Editing an antibody against a YgiT-type zinc finger protein

The surface this antibody Fv covers on its target, an Enterococcus YgiT-type zinc finger protein, consists of two cysteine-bearing loops and neighbouring strands. It offers exposed backbone, acidic side chains and small hydrophobic patches. Every structure and binding outcome described here is computed, not measured.

Target sequence: MKCNVCKTKMKDATTEIEVLVKGRKVKALNVPAYNCPNCDEIRMDELIEKLVQTYAKGSKEATFDFAEVKPRGVGITLGKK

Starting design: VH: QVQLKQSDAELVKPGASVKISCKASGYDFTEYFIHWVKQKPEQGLDWIGYIDPEEGSTKYNEKFKDKVTLTADKSSSTASMHLNSLTSEDSAVYFCKRKDFPVRYWGQGTTLTVSS VL: DILMTQSHKFMSTSVGDRVSITCKASQDIGSYLAWYQQKPGRSPKVLIYSARLSQTGVPDRFTGSGSGTDFTLTISNVQSEDLTDYFCQQGKSFPFTFGVGTKLELK

Predicted complex (target, then binder):
């Protein structure tokens, strides 16, 4: 994947993102992303963005680790572990 | 910890040249580009350009292309900016910086004073 | 070059207040905007990137909004350490360009 700004090849990375769910802030950790080593661009796949929103809506905790939910595919019960 | 440590302040005469260095530590120097920024009091910030420390490729803001040369030395993990033919308009604080997710790193700045 | 305009060079506020600092781009930059804080004699510190995303370690009272050409940094519950300079930067196209800054000072 190439950066939209500088066309440099982007690196695989993880990021943190906050989602607002009915006035409640939920933070997703270890979200898969692409990071430009040159400019400020960070991108996520559209599917990953949708999954973060879905998991945040199902989370009862203020923070969840995307990597633990995503590898299992077990849905909305987050923060177990 | 990631750190960008810049060389000390310089006081130089018009017409001289100067080298400002930026030593990186705490990460693989070749993984991220180094950008340079000029800051004059009351006039804000100007982006100078960048260097890819792995390949040595550069990009310059057109307004600095005849003033500035950017280099990188992998063996010392140091990026350098050479300014030539100095005038009082070159008096400023110069920063190196590195982009990272989610934290961006800036050097502490190097003050250059060009005075007779 | 994309011109970044901060319409207020100075803004007065009190501790505990809510203040909004604006930045306008001369052309559409999408969400390619960062907000910086800079204290005297220090290097700039990024607060917000991609117009709305908080940098790690930045207090929740700092929020960014906007897209396209009109952007806002909002500081809720202003603290004494927030009384310093703020400027925007576009990262859409080279050369990257900066606003001249807004100094937030005590009323």
């Amino acid at each position: 994947m190439k950066c939209n700004v500088c066309k440099t090849k982007m690196k695989d990375a993880t990021t943190e993102i906050e989602v607002l769910v009915k006035g409640r802030k939920v933070k997703a950790l270890n979200v898969p992303a692409y990071n430009c080593p040159n400019c400020d661009e960070i991108r996520m796949d559209e599917l990953i963005e949708k999954l973060v929103q879905t998991y945040a809506k199902g989370s009862k905790e203020a923070t969840f680790d995307f990597a633990e939910v995503k590898p299992r595919g077990v849905g909305i019960t987050l923060g177990k572990k | 910890q990631v750190q960008l440590k810049q060389s000390d302040a310089e006081l130089v005469k018009p017409g001289a040249s100067v080298k400002i260095s930026c030593k990186a530590s705490g990460y693989d120097f070749t993984e991220y580009f180094i950008h340079w920024v000029k800051q004059k009091p009351e006039q804000g910030l100007d982006w100078i350009g960048y260097i890819d420390p792995e390949e040595g490729s550069t990009k310059y803001n057109e307004k600095f292309k005849d003033k500035v040369t950017l280099t990188a030395d992998k063996s010392s993990s140091t990026a350098s900016m050479h300014l030539n033919s100095l005038t009082s308009e070159d008096s400023a604080v110069y920063f190196c910086k590195r982009k990272d997710f989610p934290v961006r790193y800036w050097g502490q700045g190097t003050t250059l004073t060009v005075s007779s | 070059d994309i011109l970044m305009t901060q319409s207020h060079k100075f803004m007065s506020t009190s501790v505990g207040d809510r203040v909004s600092i604006t930045c306008k781009a001369s052309q559409d930059i999408g969400s390619y905007l960062a907000w910086y804080q800079q204290k005297p004699g220090r290097s700039p510190k990024v607060l917000i990137y991609s117009a709305r995303l908080s940098q790690t370690g930045v207090p929740d009272r700092f929020t960014g909004s906007g897209s396209g050409t009109d952007f806002t940094l909002t500081i809720s519950n202003v603290q004494s350490e927030d009384l310093t300079d703020y400027f925007c930067q576009q990262g859409k196209s080279f050369p990257f360009t900066f606003g001249v800054g807004t100094k937030l000072e005590l009323k």

The prefixes H: and L: mark the binder's heavy and light chains, each numbered sequentially; unprefixed residues are the target's. Initially, H:Phe33, H:His35 and H:Tyr50 surround Asn38, while H:Lys99 hydrogen-bonds to Asn35 and the backbone of Cys36 and Cys39. Each variant is built from and compared with the working design, the best so far.

In the variant with H:p.Glu31Asp, H:p.Phe33His and H:p.Phe101Glu, predicted recognition of the target is far poorer. H:Glu31 only grazes the target, but H:Phe33 rests against Thr8, Pro37 and Asn38, and H:Phe101 against Ile42. The variant cannot be placed reliably; making both hydrophobic side chains polar plausibly costs that packing.

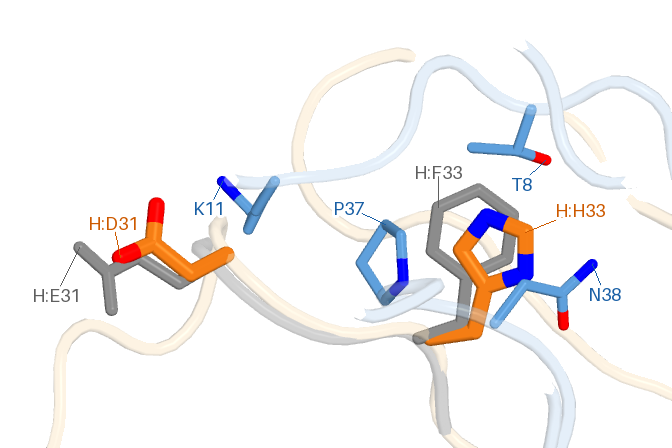
H:p.Phe33His and H:p.Glu31Asp are overlaid on the earlier pose near Thr8, Lys11, Pro37 and Asn38, with old side chains gray, new ones orange and target residues blue. Here and below, any dashes link polar atoms that lie close in one sampled model; the text follows the consensus of the predictions, so the two can differ.

Combining H:p.Phe33His, H:p.Phe101Glu and H:p.Arg104Thr gives a much looser predicted binder, again with no dependable pose. The same phenylalanines disappear, together with the arginine that forms a salt bridge to Asp40. The shared edits are natural suspects, though neither is isolated.

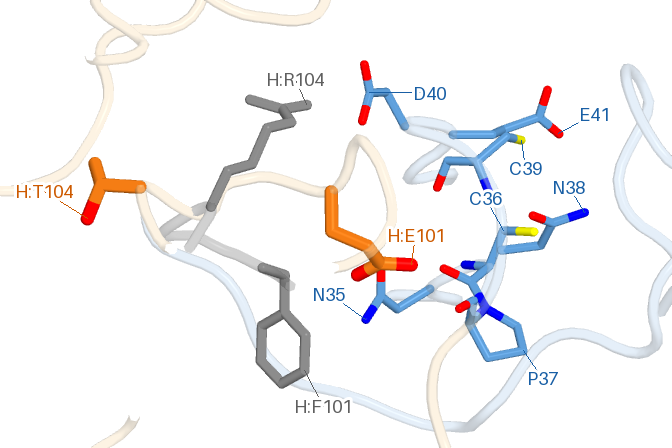
H:p.Phe101Glu and H:p.Arg104Thr are overlaid on the earlier pose beside Asn35 through Glu41.

The edits H:p.Phe101Ile, H:p.Pro102Arg and L:p.Gln55Ser enhance predicted affinity. In the third heavy-chain binding loop, branched H:Ile101 keeps the Ile42 contact and adds Thr15 and Asn35. H:Arg102 forms a salt bridge with Glu16, where proline has no steady contact. Nearby, H:Tyr32 gains Lys11 and H:Asp100 hydrogen-bonds to Asn35. Neither L:Gln55 nor L:Ser55 engages the target, so the broader heavy-chain footprint is the likelier explanation. All three edits carry forward.

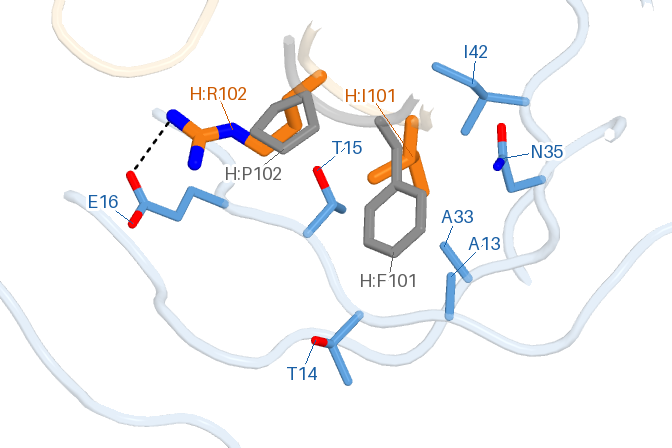
H:p.Phe101Ile and H:p.Pro102Arg appear with Thr15, Glu16, Asn35 and Ile42.

For H:p.Tyr32Leu, L:p.Tyr32Lys and L:p.Ala34Leu, the computed change in binding is a large decrease. L:Lys32 replaces a hydrogen bond to Glu41 with a salt bridge, and L:Leu34 newly reaches Asp40. However, H:Leu32 keeps Pro37 but loses Lys11, and the bond from H:Asp100 to Asn35 disappears. An added charge pair does not guarantee a better interface.

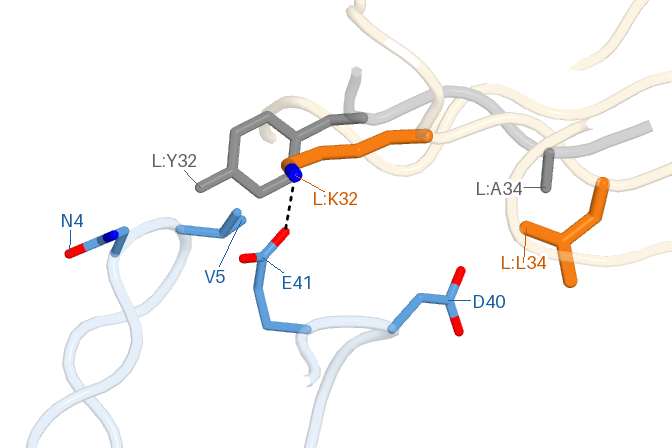
L:p.Tyr32Lys and L:p.Ala34Leu appear with Val5, Asp40 and Glu41.

With H:p.Phe33Leu and H:p.Arg102Lys, modelled recognition is far poorer, and no trustworthy pose emerges. These edits preserve hydrophobicity and charge, so shape may matter: a flat ring against Asn38, or arginine's longer reach toward Glu16.

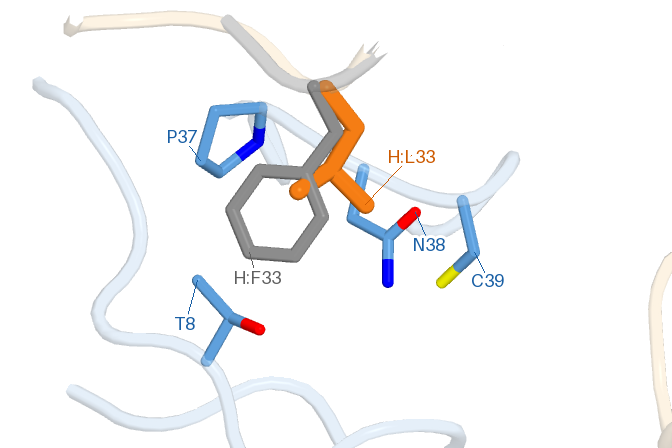
H:p.Phe33Leu is overlaid on the earlier pose near Thr8, Pro37 and Asn38.

Together, H:p.Asp28Thr, H:p.Ile101Leu and L:p.Ser31Asp yield a looser predicted binder. H:Leu101 keeps Asn35 and Ile42, trades Thr15 for Ala13, and hydrogen-bonds to Asn35 through its backbone. The other positions have no steady contact before or after. Isoleucine may fit better, but the contacts leave the cause unsettled.

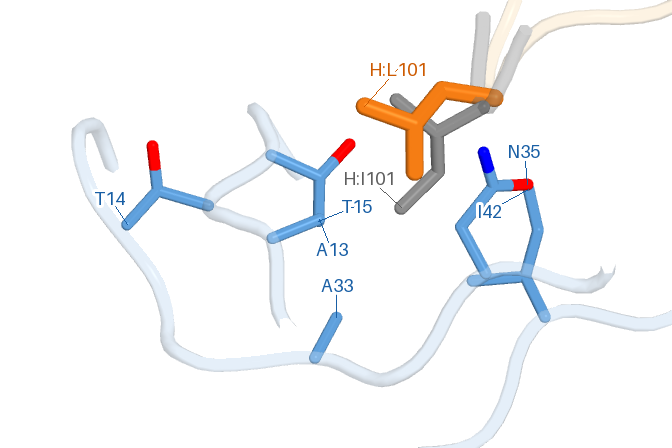
H:p.Ile101Leu is shown with Ala13, Thr15, Asn35 and Ile42.

The single edit L:p.Phe96Leu enhances predicted affinity. In the third light-chain binding loop, leucine gives up the ring's contacts with Val5 and Cys39. Meanwhile L:Gln89 gains a hydrogen bond to Asp40, and H:Phe33 regains packing against Pro37. The smaller side chain may let its neighbours settle against the target. This edit joins the working design.

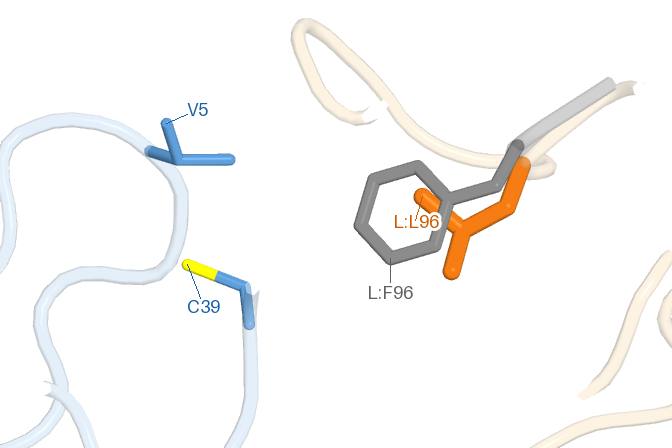
L:p.Phe96Leu is shown with Val5 and Cys39.

In the variant with H:p.Phe33Asn and H:p.Arg102His, expected recognition is much poorer. H:Asn33 keeps the backbone hydrogen bond to Pro37 and adds a bond to Asn38, but no longer packs against Thr8 or Pro37. H:His102, shorter and mostly uncharged, touches Thr15 instead of pairing with Glu16. Either loss could be responsible.

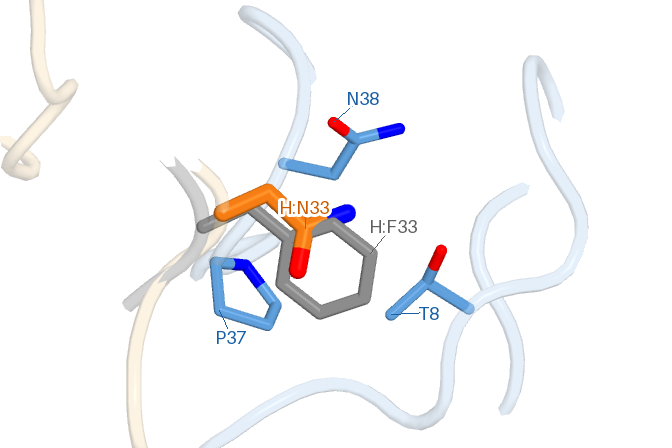
H:p.Phe33Asn appears with Thr8, Pro37 and Asn38.

Introducing H:p.Tyr32Leu, H:p.Ile101Phe and L:p.Tyr32Leu produces a far looser predicted binder, whose placement is uncertain. It removes the tyrosine lying against Lys11 and Pro37, and the one that covers Val5 and hydrogen-bonds to Glu41, a bond leucine's side chain cannot make. Since the starting design accommodates H:Phe101, the tyrosine losses may matter more.

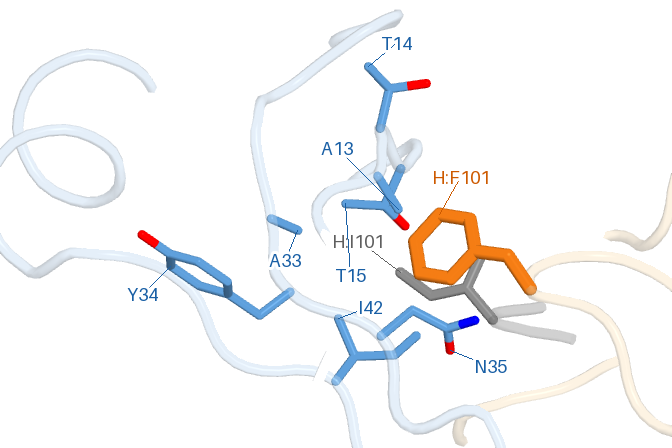
H:p.Ile101Phe appears with Thr15, Asn35 and Ile42.

For L:p.Ser50Thr with L:p.Gly91Asn, predicted binding falls sharply. The original small residues just brush the target, L:Ser50 at Ile42 and L:Gly91 at Val5 and Asp40. Larger ones may crowd the interface, although there is no reliable pose to confirm this.

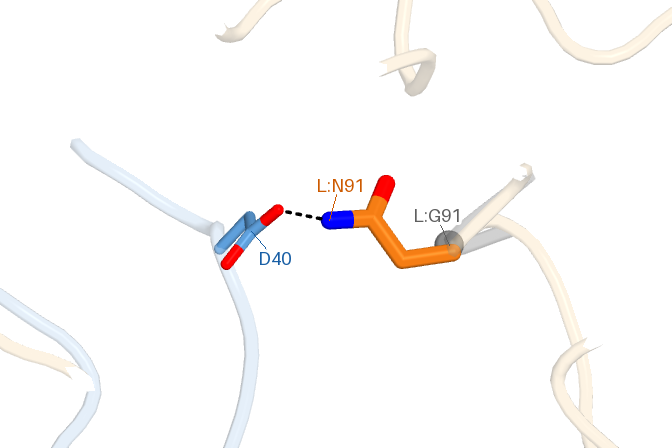
L:p.Gly91Asn is drawn with Asp40.

The edits H:p.Asp52Asn and L:p.Leu53Gly raise computed affinity, and both enter the working design. Each lies in its chain's second binding loop, without steady target contact before or after, so contacts do not explain the gain. Removing a negative charge might help against this acidic surface.

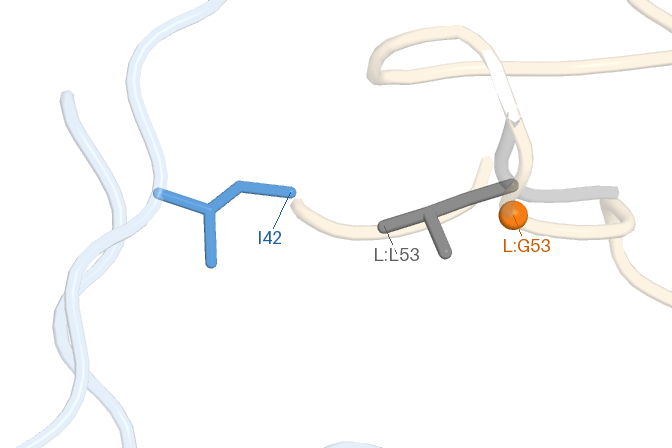
L:p.Leu53Gly is drawn with Ile42.

With H:p.Phe33Trp, L:p.Tyr49Leu and L:p.Ser50Tyr, predicted recognition is far poorer. Tryptophan retains phenylalanine's contacts, while packing against Ile42 passes from framework residue L:Tyr49 to the new L:Tyr50. Such similar contacts do not explain the drop, though the added bulk may fit badly.

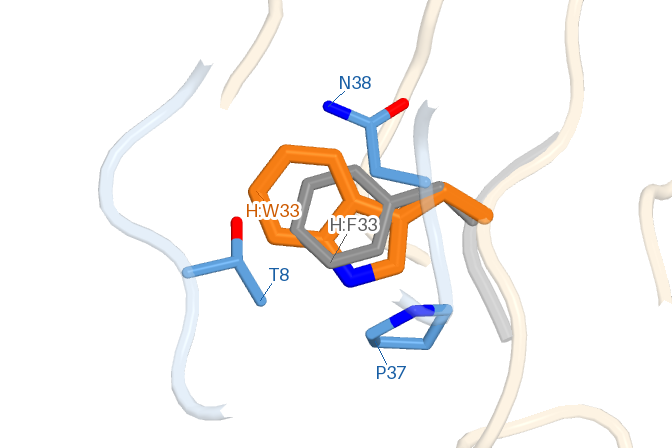
H:p.Phe33Trp is shown with Thr8, Pro37 and Asn38.

On its own, L:p.Gly91Lys makes a much looser predicted binder. Lysine forms a salt bridge with Asp40, which glycine merely skims. Yet H:Tyr32 loses Lys11, H:Asp100 loses Asn35, and L:Tyr49 loses Ile42. Losses across both chains suggest that making room for lysine shifts the target.

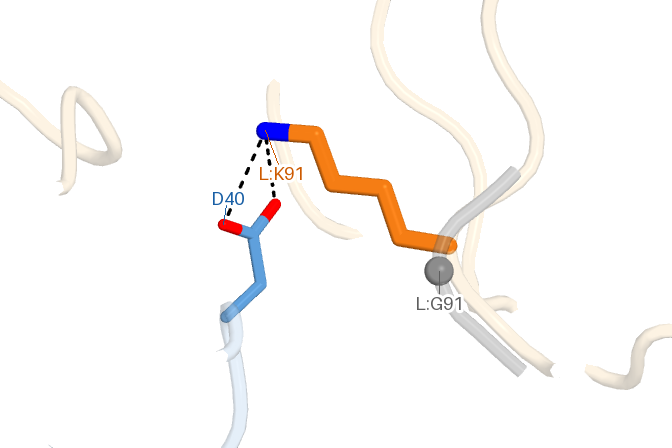
L:p.Gly91Lys is shown with Asp40.

For L:p.Gly91Phe, the modelled change in binding is a decrease. The ring presses against Asp40 and Glu41, and H:Arg104 adds packing with Asp40, but L:Tyr32 loses its packing against Glu41. Polar, charged and aromatic replacements all appear in poorer variants, suggesting that space here is limited.

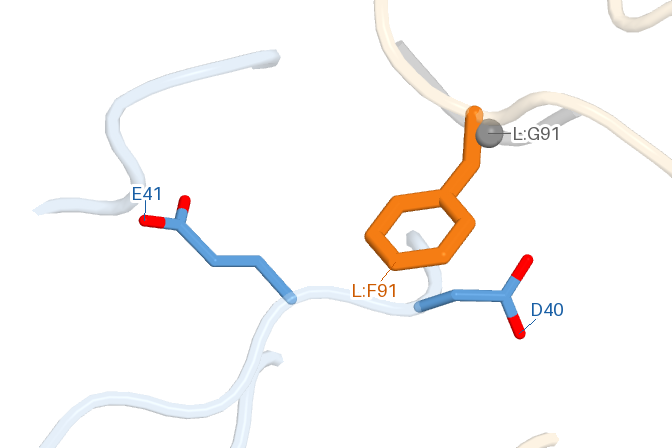
L:p.Gly91Phe appears with Asp40 and Glu41.

The edits H:p.Glu31Tyr and H:p.Arg102Ser greatly reduce predicted affinity. In the working design, H:Glu31 now pairs with Lys11, as H:Arg102 does with Glu16, and both salt bridges vanish. H:Tyr31 still touches Lys11 and hydrogen-bonds to the Asp12 backbone, but H:Ser102 holds nothing. H:Tyr32, H:Asp100 and L:Tyr49 also lose contacts, so the charge pairs may help seat the whole interface.

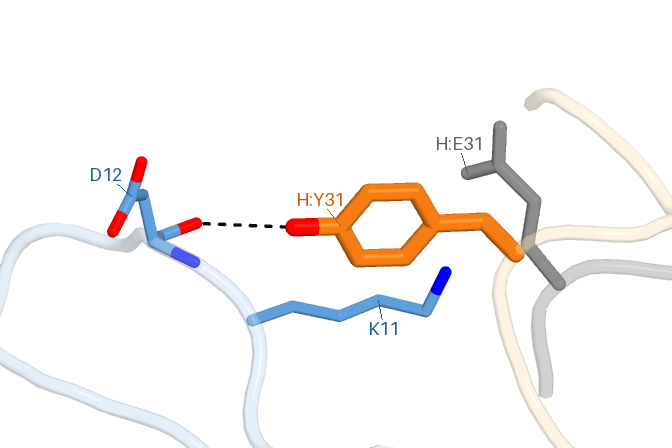
H:p.Glu31Tyr appears with Lys11 and Asp12.

The best design overall carries H:p.Asp52Asn, H:p.Phe101Ile, H:p.Pro102Arg, L:p.Leu53Gly, L:p.Gln55Ser and L:p.Phe96Leu. It is predicted to bind far better than the starting design, with a confidently modelled interface.

Final design: VH: QVQLKQSDAELVKPGASVKISCKASGYDFTEYFIHWVKQKPEQGLDWIGYINPEEGSTKYNEKFKDKVTLTADKSSSTASMHLNSLTSEDSAVYFCKRKDIRVRYWGQGTTLTVSS VL: DILMTQSHKFMSTSVGDRVSITCKASQDIGSYLAWYQQKPGRSPKVLIYSARGSSTGVPDRFTGSGSGTDFTLTISNVQSEDLTDYFCQQGKSFPLTFGVGTKLELK

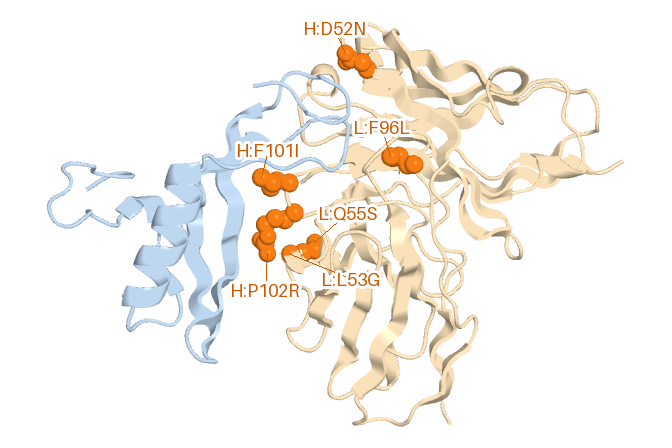
The final complex shows the target in pale blue, the binder in pale orange and the changed side chains as orange spheres.

The predictions favor a binder that grips the stretch from Asn35 to Ile42. H:Phe33, H:His35 and H:Tyr50 supply rings and hydrogen bonds around Asn38, H:Lys99 bonds to the loop backbone, H:Asp100 bonds to Asn35, and H:Arg104 and L:Gln89 meet Asp40. Aromatic H:Tyr32, L:Tyr32, L:Tyr49 and L:Phe94 cover Pro37, Val5, Ile42 and Cys6, respectively. Along the strands, the favored combination is branched, hydrophobic H:Ile101, positive H:Arg102 opposite Glu16, and negative H:Glu31 opposite Lys11.

Those preferences rest on contacts and combined edits; single edits support only L:Leu96 over phenylalanine and keeping L:Gly91 small. The predictions disfavor variants that replace H:Phe33, H:Arg102 or the interface tyrosines tested, and those that gain one contact by disturbing several others.